Researcher: The binder covers a surface of strands and loops, rich in aromatic side chains and bordered by charged ones, on a seed-plant (S)-ureidoglycine aminohydrolase cupin domain-containing protein.

The target sequence is MASMFMAPTFSLLSVNRSSSGCRKPDCTPRQYHAITMRIEKPLEELYNVRVERQVSPKRLEELGVSRWSIWKTGKSRLPWDWHVDQLVYIEEGEVRVVPDGSKKYMQFVAGDLVRYPKWFEADLFFNGPYQERYRFRAYGDD

The 79-residue starting minibinder is QKKRKRRIMRALYKMVLEAMEENDELSDEEREQVDQVLQLLQKLYAYASVSVIEEFYESAEGLSISELQDILEKALASQ

Folding the sequences together gives this model.
């Protein structure tokens, strides 16, 4: 690829990006910026996990969350495979969600409303007492 | 093993969801019960081995939603 495989924008590594970024004068600030923006999609967007952070009481009332079922767990690691869309409102604790095939995680905390899509597969990590309210979107629901 | 486990779980979910579709409208209580069964199925996937899930699947055919909830709760209690 000596020819036109110039896309080694990454081979801008010929520019010294060794362990200390300051050692080499910046030679590619614009490309670094562009590359970073290109890679920096939120994990939630990549896996179609929707979150509303710190949901207002008005929003919760509109959804009827007080009538949703409750689920609790302690510190644990659980594999999860959604066969139906699930809405989750977290009342206590936090969850870290590692999608299958990813080395990164999403994190959701008390006050967050999360929608996990059908066919999403992940490991869920709970680092303490955790309580949520949930409702599955059955077939045919919007 | 994981693929087989997922395939059986999909069949279990399908059974529950098809029963819901056969009922044009669910009361609030019936919807809550279905939600609880769906959550128990996720717990079965999370906690149980494939052999336990296979055995459960064989025993689940023809059960009502209430009967299914009962055996799910018993199966998970032994985990």
């Amino acid at each position: 690829m000596a020819s036109m495989f110039m896309a080694p924008t990454f081979s801008l590594l010929s520019v010294n990006r060794s362990s200390s970024g300051c050692r080499k004068p910046d030679c590619t600030p614009r490309q670094y910026h562009a590359i970073t923006m290109r890679i920096e999609k939120p994990l939630e967007e990549l896996y179609n996990v929707r979150v509303e952070r710190q949901v207002s009481p008005k929003r919760l009332e509109e959804l009827g969350v007080s009538r949703w079922s409750i689920w609790k767990t302690g510190k644990s690691r659980l594999p999860w495979d959604w066969h139906v869309d699930q809405l989750v409102y977290i009342e206590e604790g936090e969850v870290r969600v590692v999608p299958d095939g990813s080395k990164k995680y999403m994190q959701f905390v008390a006050g967050d409303l999360v929608r996990y899509p059908k066919w999403f597969e992940a490991d869920l990590f709970f680092n303490g007492p955790y309580q949520e309210r949930y409702r599955f979107r059955a077939y045919g629901d919007d | 093993q994981k693929k087989r486990k997922r395939r059986i779980m999909r069949a279990l979910y399908k059974m529950v969801l098809e029963a819901m579709e056969e009922n044009d409208e669910l009361s609030d209580e019936e919807r809550e019960q279905v939600d609880q069964v769906l959550q128990l199925l996720q717990k079965l996937y999370a906690y149980a081995s494939v052999s336990v899930i296979e055995e459960f699947y064989e025993s689940a055919e023809g059960l009502s939603i209430s009967e299914l909830q009962d055996i799910l709760e018993k199966a998970l209690a032994s985990q």

How does it sit there?

Modeller: Its first helix lies against the target's H83, V84, W119 and E121, while its second runs across L78 to D81 and Y134 to F136. All structures and outcomes here are computed rather than measured, with binding predicted from a model's assessment of the interface. Each mutant is built on and compared with the reference, the best design so far.

Researcher: Take E32M in the binder's second helix, where the glutamate only grazes the target's S69.

Modeller: Predicted binding is essentially unchanged, so the reference stays. Methionine brushes the target's R67 and S69, probably too lightly to matter.

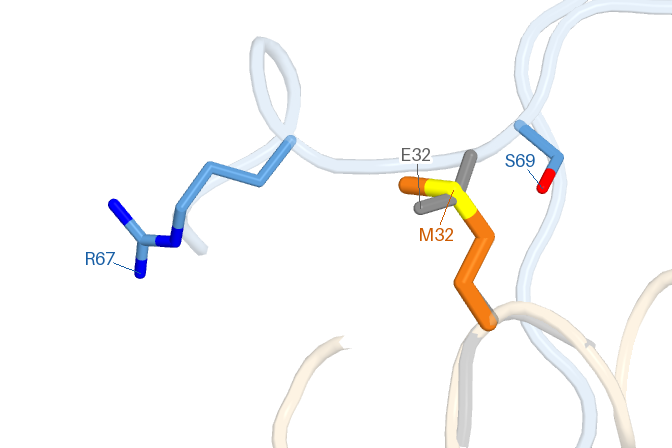
E32M beside the target's R67 and S69, with the old side chain gray, the new one orange and target residues blue. Here and below, any dashes link polar atoms that lie close in one sampled model; the text counts only contacts that most of the models share.

Researcher: What about D35K with A46S? In that same helix, D35 lies against the target's R135 and hydrogen-bonds to the F136 backbone, and A46 rests on P79 and W80.

Modeller: This mutant is expected to be a far weaker binder, and it has no reliable pose. Lysine may be repelled by the target's R135, while serine brings a hydroxyl to a nonpolar contact. Either could be responsible.

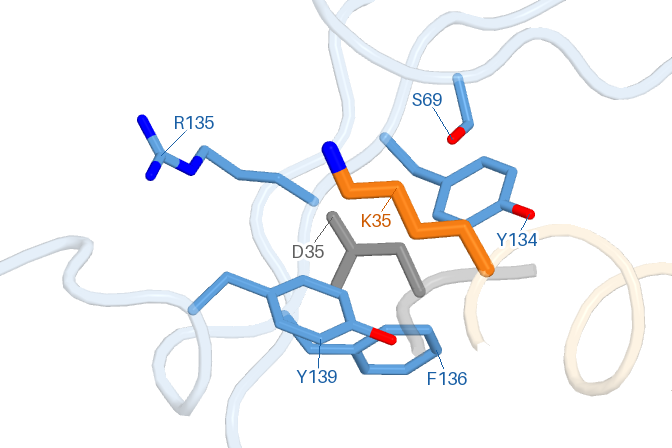
D35K near the target's Y134, R135 and F136.

Researcher: And E32D with L38I? The binder's E32 skims the target's S69, and L38 leans on F136.

Modeller: The pair underperforms in silico, with its placement uncertain. Both replacements are less suited to a helix, and isoleucine's branch near the backbone might fit poorly against the target's ring, but their effects can't be separated.

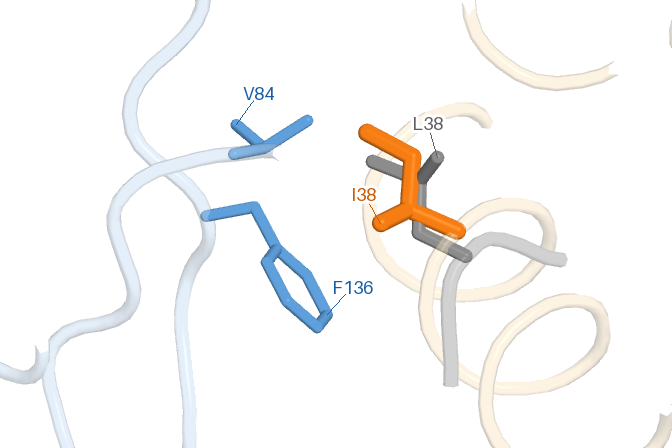
L38I with the target's V84 and F136.

Researcher: Consider M20W with Q42Y. M20, in the first helix, touches the target's A138. Q42, in the second, hydrogen-bonds to W80 and nestles against it and F136.

Modeller: That is computed to be strongly unfavorable. No dependable pose emerges, so I can only suggest that one or both of the bulky rings crowd the interface.

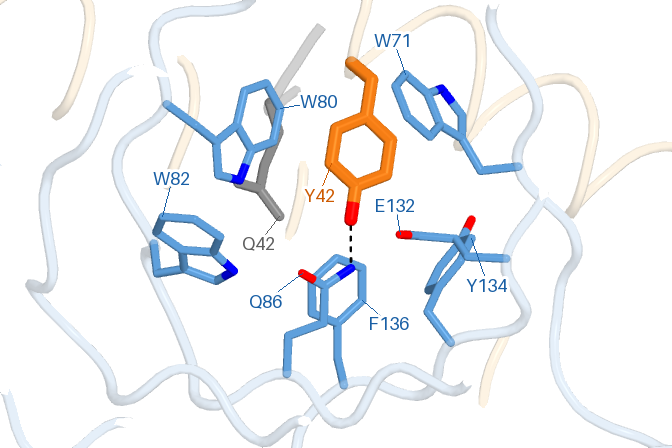
Q42Y among target residues including W80, W82 and F136.

Researcher: Suppose Q42E replaces that glutamine's amide with an acid, while R10M removes a first-helix arginine lying on the target's W119.

Modeller: The mutant underperforms badly in silico and finds no settled position. A charge among the target's aromatic rings could be costly, as could losing arginine's attraction to the tryptophan face.

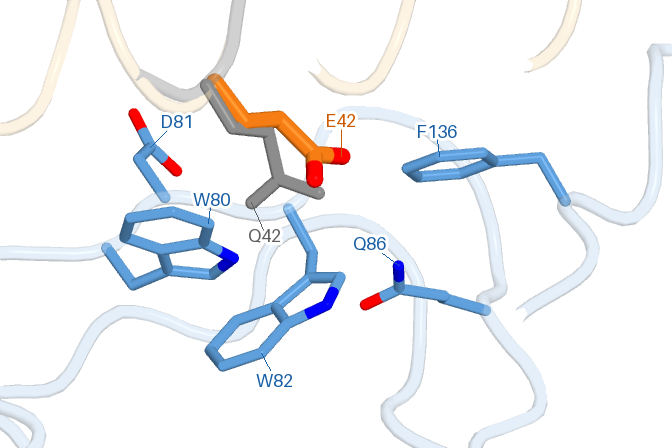
Q42E laid onto the reference's pose, near the target's W80, D81 and F136.

Researcher: What does Y45E do? This second-helix tyrosine covers the target's P79, W80 and D81.

Modeller: It is expected to make a stronger binder, and this mutant becomes the reference. Glutamate sits against the target's D81 and H83 and hydrogen-bonds to the histidine. That bond plausibly outweighs both the like charge of D81 and the loss of contact between the binder's A46 and the target's W80.

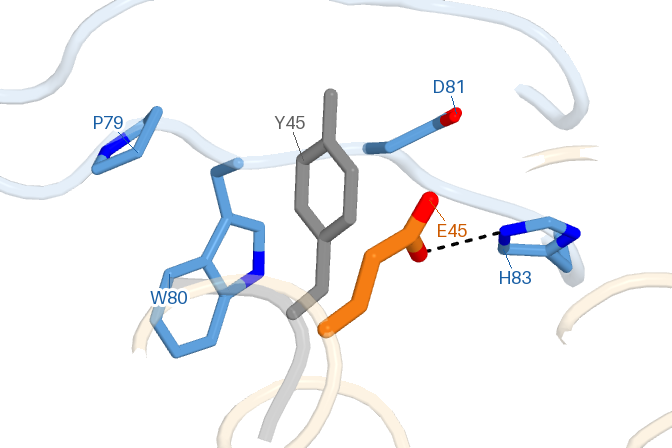
Y45E alongside the target's P79, W80, D81 and H83.

Researcher: How about Y13Q with Q42N? Y13, in the first helix, lies over the target's H83 and V84. Q42 now touches W80 and hydrogen-bonds to the D81 backbone.

Modeller: Together they are computed to be highly unfavorable, leaving no trustworthy pose. Glutamine lacks tyrosine's broad packing face and asparagine shortens the reach at 42, though neither is tested alone.

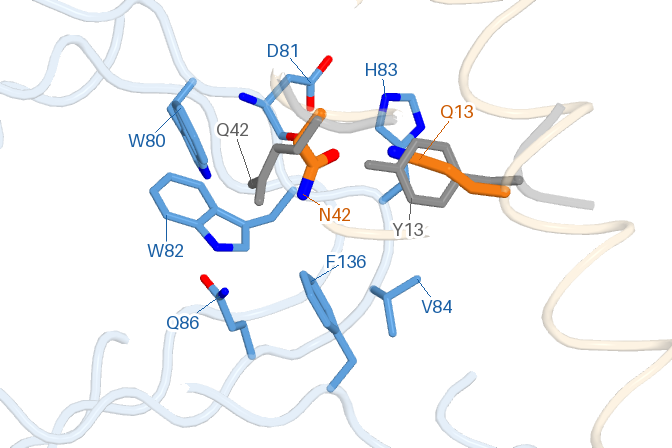
Q42N and Y13Q laid onto the reference's pose, near the target's W80, D81, H83 and V84.

Researcher: Pair Q42N with E45M instead. That alters the binder's hydrogen-bond partners for the target's D81 backbone and H83.

Modeller: A much weaker binder is expected. N42 still meets the target's W80, but M45 hardly reaches D81 and both bonds disappear. The binder's R6 also stops packing against the target's E121. Losing the neighboring polar links may loosen this stretch of helix.

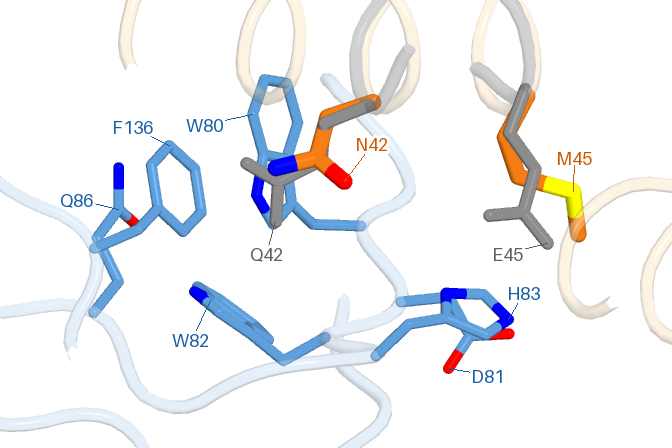
Q42N and E45M near the target's W80, D81 and H83.

Researcher: In the first helix, R10 rests on the target's W119 and E21 on Y139. What happens with R10K and E21Q?

Modeller: The mutant performs on a par with the reference in silico and isn't adopted. Each new side chain keeps the same aromatic partner, which suggests these conservative substitutions preserve the packing.

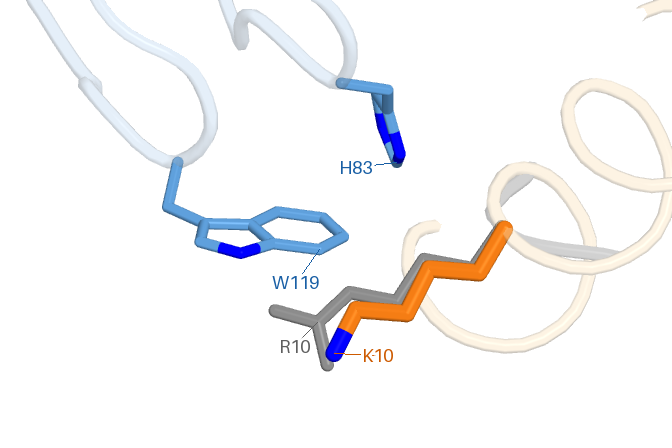
R10K beside the target's H83 and W119.

Researcher: And R31Y with E45L? R31, in the second helix, is close to the target's similarly charged R135, while E45 contacts D81 and bonds to H83.

Modeller: This one underperforms by a wide margin in silico. Y31 finds the target's Y139, and L45 keeps contact with D81 but loses H83. As with methionine at 45, the missing hydrogen bond is a suspect, although the accompanying substitution could contribute.

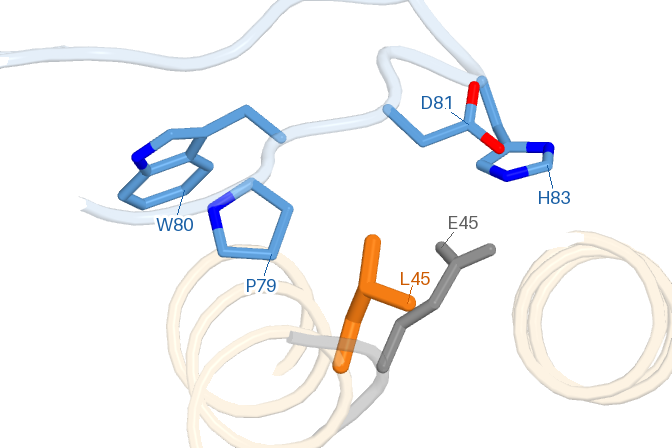
E45L near the target's D81 and H83.

Researcher: What of E32Q with Q39N? E32 is only lightly in contact with the target's S69. Q39, further along the helix, hydrogen-bonds to Q86 and leans on Y134.

Modeller: The combination is computed to be favorable and carries forward. Q32 hydrogen-bonds to the backbone of the target's R67, and N39 keeps Y134 while giving up Q86. The binder's K43 also gains contact with the target's W80. Glutamine can donate a hydrogen bond where glutamate cannot, which may help, but the credit belongs to the pair.

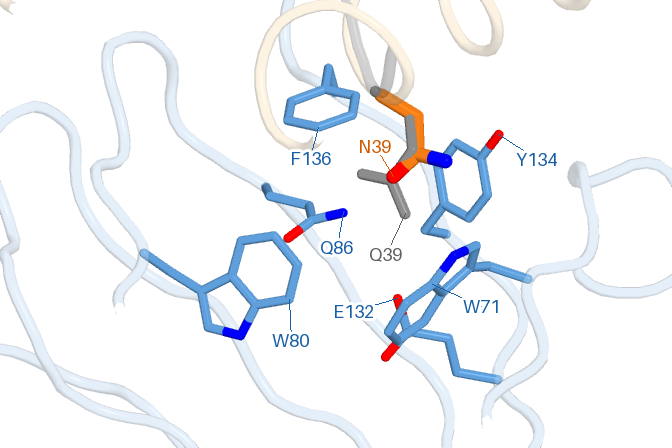
Q39N among target residues including W71, Q86 and Y134.

Researcher: Take L38M with Y47L, both in the second helix. L38 lies against the target's F136, and Y47 against L78.

Modeller: The mutant outperforms the reference in silico and replaces it. M38 spans the target's V84 and F136, while L47 only skims L78. Elsewhere the binder's M9 reaches H83, its D35 meets Y134 and its D28 forms a salt bridge with R67, though its K43 leaves W80. Flexible methionine may fill this hydrophobic patch better, but the substitution at 47 could matter too.

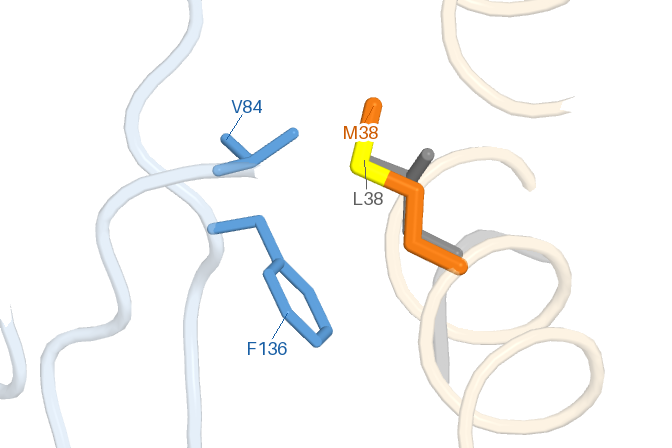
L38M against the target's V84 and F136.

Researcher: Then what does M38I do alone, given that the methionine touches both of the target's V84 and F136?

Modeller: It is expected to give a weaker binder. Isoleucine retains the target's F136 but misses V84. The binder's Q42 gains F136, while its R6 and M9 lose the target's D81 and H83. This isolated comparison suggests that reach and shape matter at 38, beyond hydrophobicity.

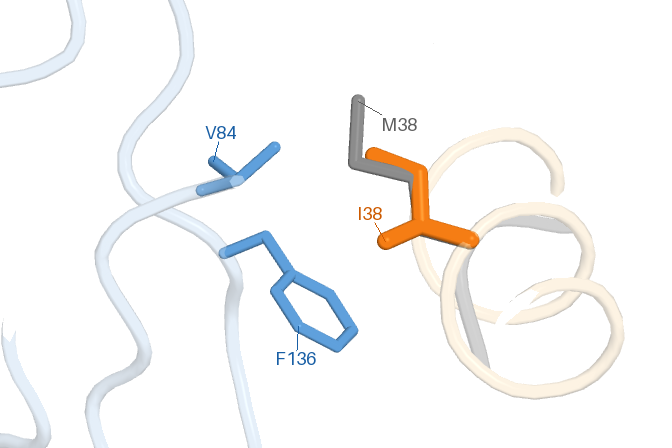
M38I with the target's V84 and F136.

Researcher: And Q42A by itself? In the current reference, the glutamine simply rests on the target's W80.

Modeller: It is computed to be about neutral, so Q42 stays. Alanine still touches the target's W80. The binder's K43 shifts from W71 to W80, and its M9 loses H83. The amide seems dispensable here, so the earlier losses involving 42 may reflect poorly fitting replacements or their accompanying substitutions.

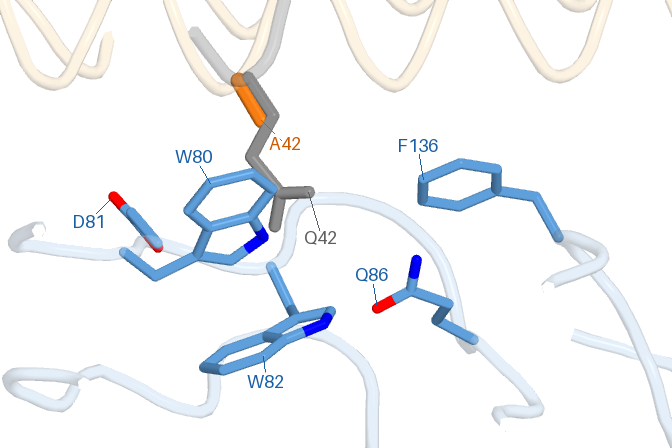
Q42A near the target's W80, W82 and F136.

Researcher: What about Q42R at that same W80 contact, together with Y13Q, which removes the ring lying on the target's H83 and V84?

Modeller: The mutant underperforms severely in silico, without a convincing pose. Arginine may be too large or too charged for this aromatic site. Both mutants carrying Y13Q fare poorly, but both also alter 42, so the tyrosine's importance remains an inference.

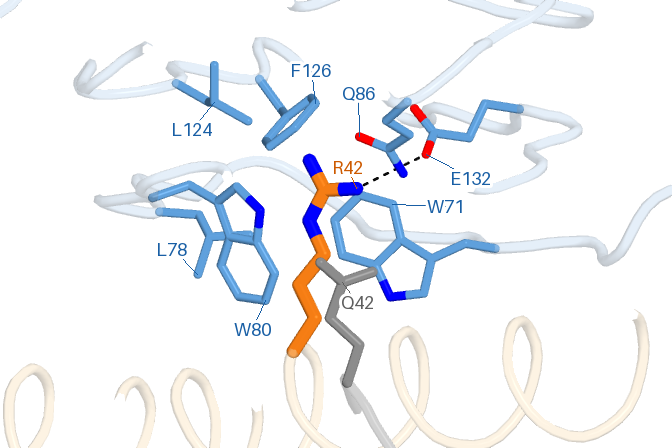
Q42R among target residues including W71, W80 and E132.

Researcher: Consider E45P alone, replacing the glutamate that adjoins the target's D81 and hydrogen-bonds to H83.

Modeller: The substitution is computed to be very unfavorable. Proline makes no lasting contact with the target. The binder's N39 and Q42 pick up F136, and Q42 also meets W82, but its R6 loses D81. Besides removing the histidine bond, proline lacks a backbone NH and probably disturbs the helix.

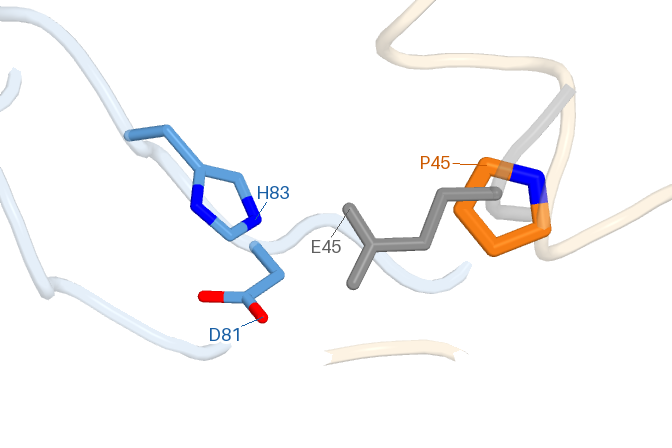
E45P beside the target's D81 and H83.

Researcher: How does D35S with A46G fare? D35 now lies along the target's Y134 to F136, with a salt bridge to R135 and a hydrogen bond to the F136 backbone. A46 touches P79.

Modeller: It is expected to be a far weaker binder, and its position is unresolved. Serine cannot make the salt bridge, and glycine removes a packing methyl while loosening the helix. These positions again change together, so either might be the sensitive one.

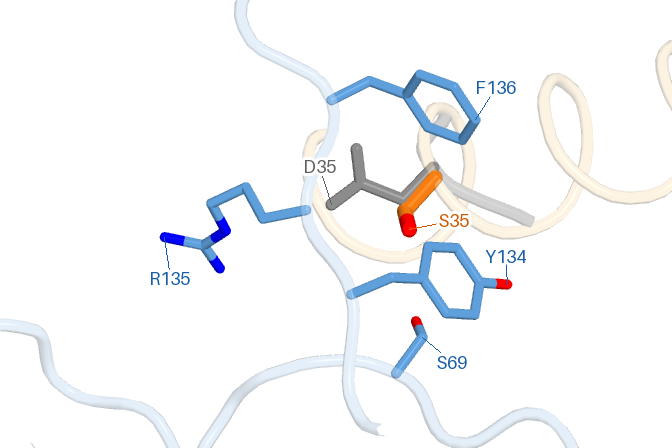
D35S laid onto the reference's pose, near the target's Y134, R135 and F136.

Researcher: And the charge reversals R31D and K43E? R31 presses against the target's positive R135 and hydrogen-bonds to the F136 backbone. K43 lies on W71.

Modeller: This mutant outperforms in silico and becomes the reference. D31 forms salt bridges with the target's R135 and R137, and its backbone hydrogen-bonds to R137. E43 hydrogen-bonds to W71. The binder's Q36, N39 and A46 gain contacts with S69, W71 and W80 respectively, while its R6, M9 and L17 lose D81, H83 and A138. Turning repulsion into attraction is a plausible reason, though the tryptophan bond may share in it.

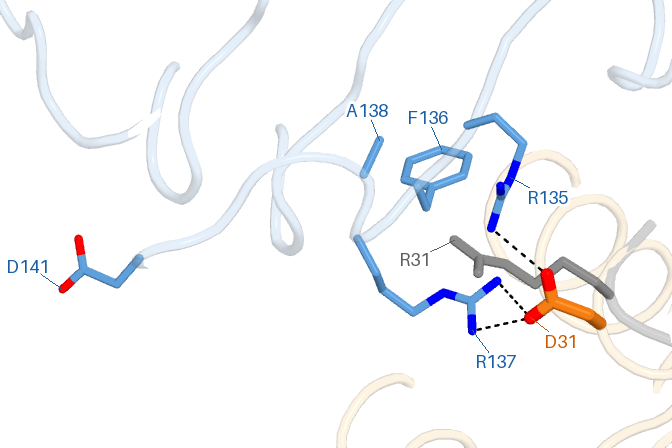
R31D near the target's R135, F136 and R137.

Researcher: Which design is best overall?

Modeller: That one, carrying R31D, E32Q, L38M, Q39N, K43E, Y45E and Y47L. It is expected to be a much stronger binder than the starting design, and its interface is modelled with confidence.

Its sequence is QKKRKRRIMRALYKMVLEAMEENDELSDEEDQQVDQVMNLLQELEALASVSVIEEFYESAEGLSISELQDILEKALASQ

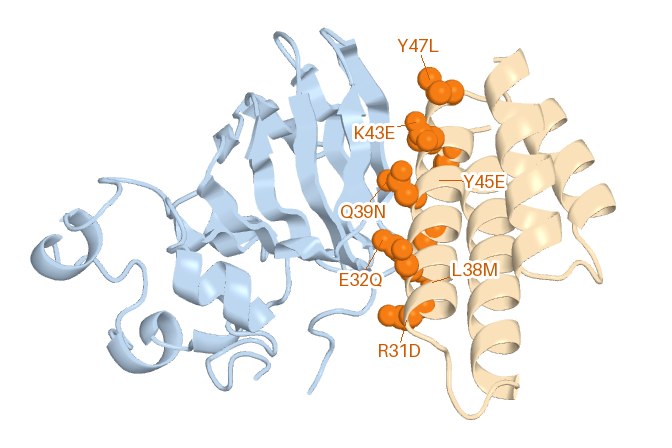
The whole final complex, with the target pale blue, the binder pale orange and side chains that differ from the start as orange spheres.

Researcher: So what does this target want from a binder?

Modeller: The predictions favor a second helix that combines well-placed acids with snug packing. Acids at binder positions 31 and 35 face the target's R135 and R137, and glutamates at 43 and 45 hydrogen-bond to W71 and H83. A flexible hydrophobic residue at 38 spans V84 and F136. Amides at 32 and 39 meet the R67 backbone and the W71 and Y134 rings, while glutamine or alanine at 42 and alanine at 46 fit against W80.

On the binder's first helix, the favored design keeps an aromatic ring at 13 over the target's H83 and V84, a long basic side chain at 10 on W119, and K2 and R6 in salt bridges with D100 and E121.

The predictions argue most directly against isoleucine at 38 and proline at 45. With less certainty, because the evidence comes from paired substitutions, they also discourage bulky or charged residues or asparagine at 42, aliphatic residues at 45, and giving up the binder's Y13, D35 or A46.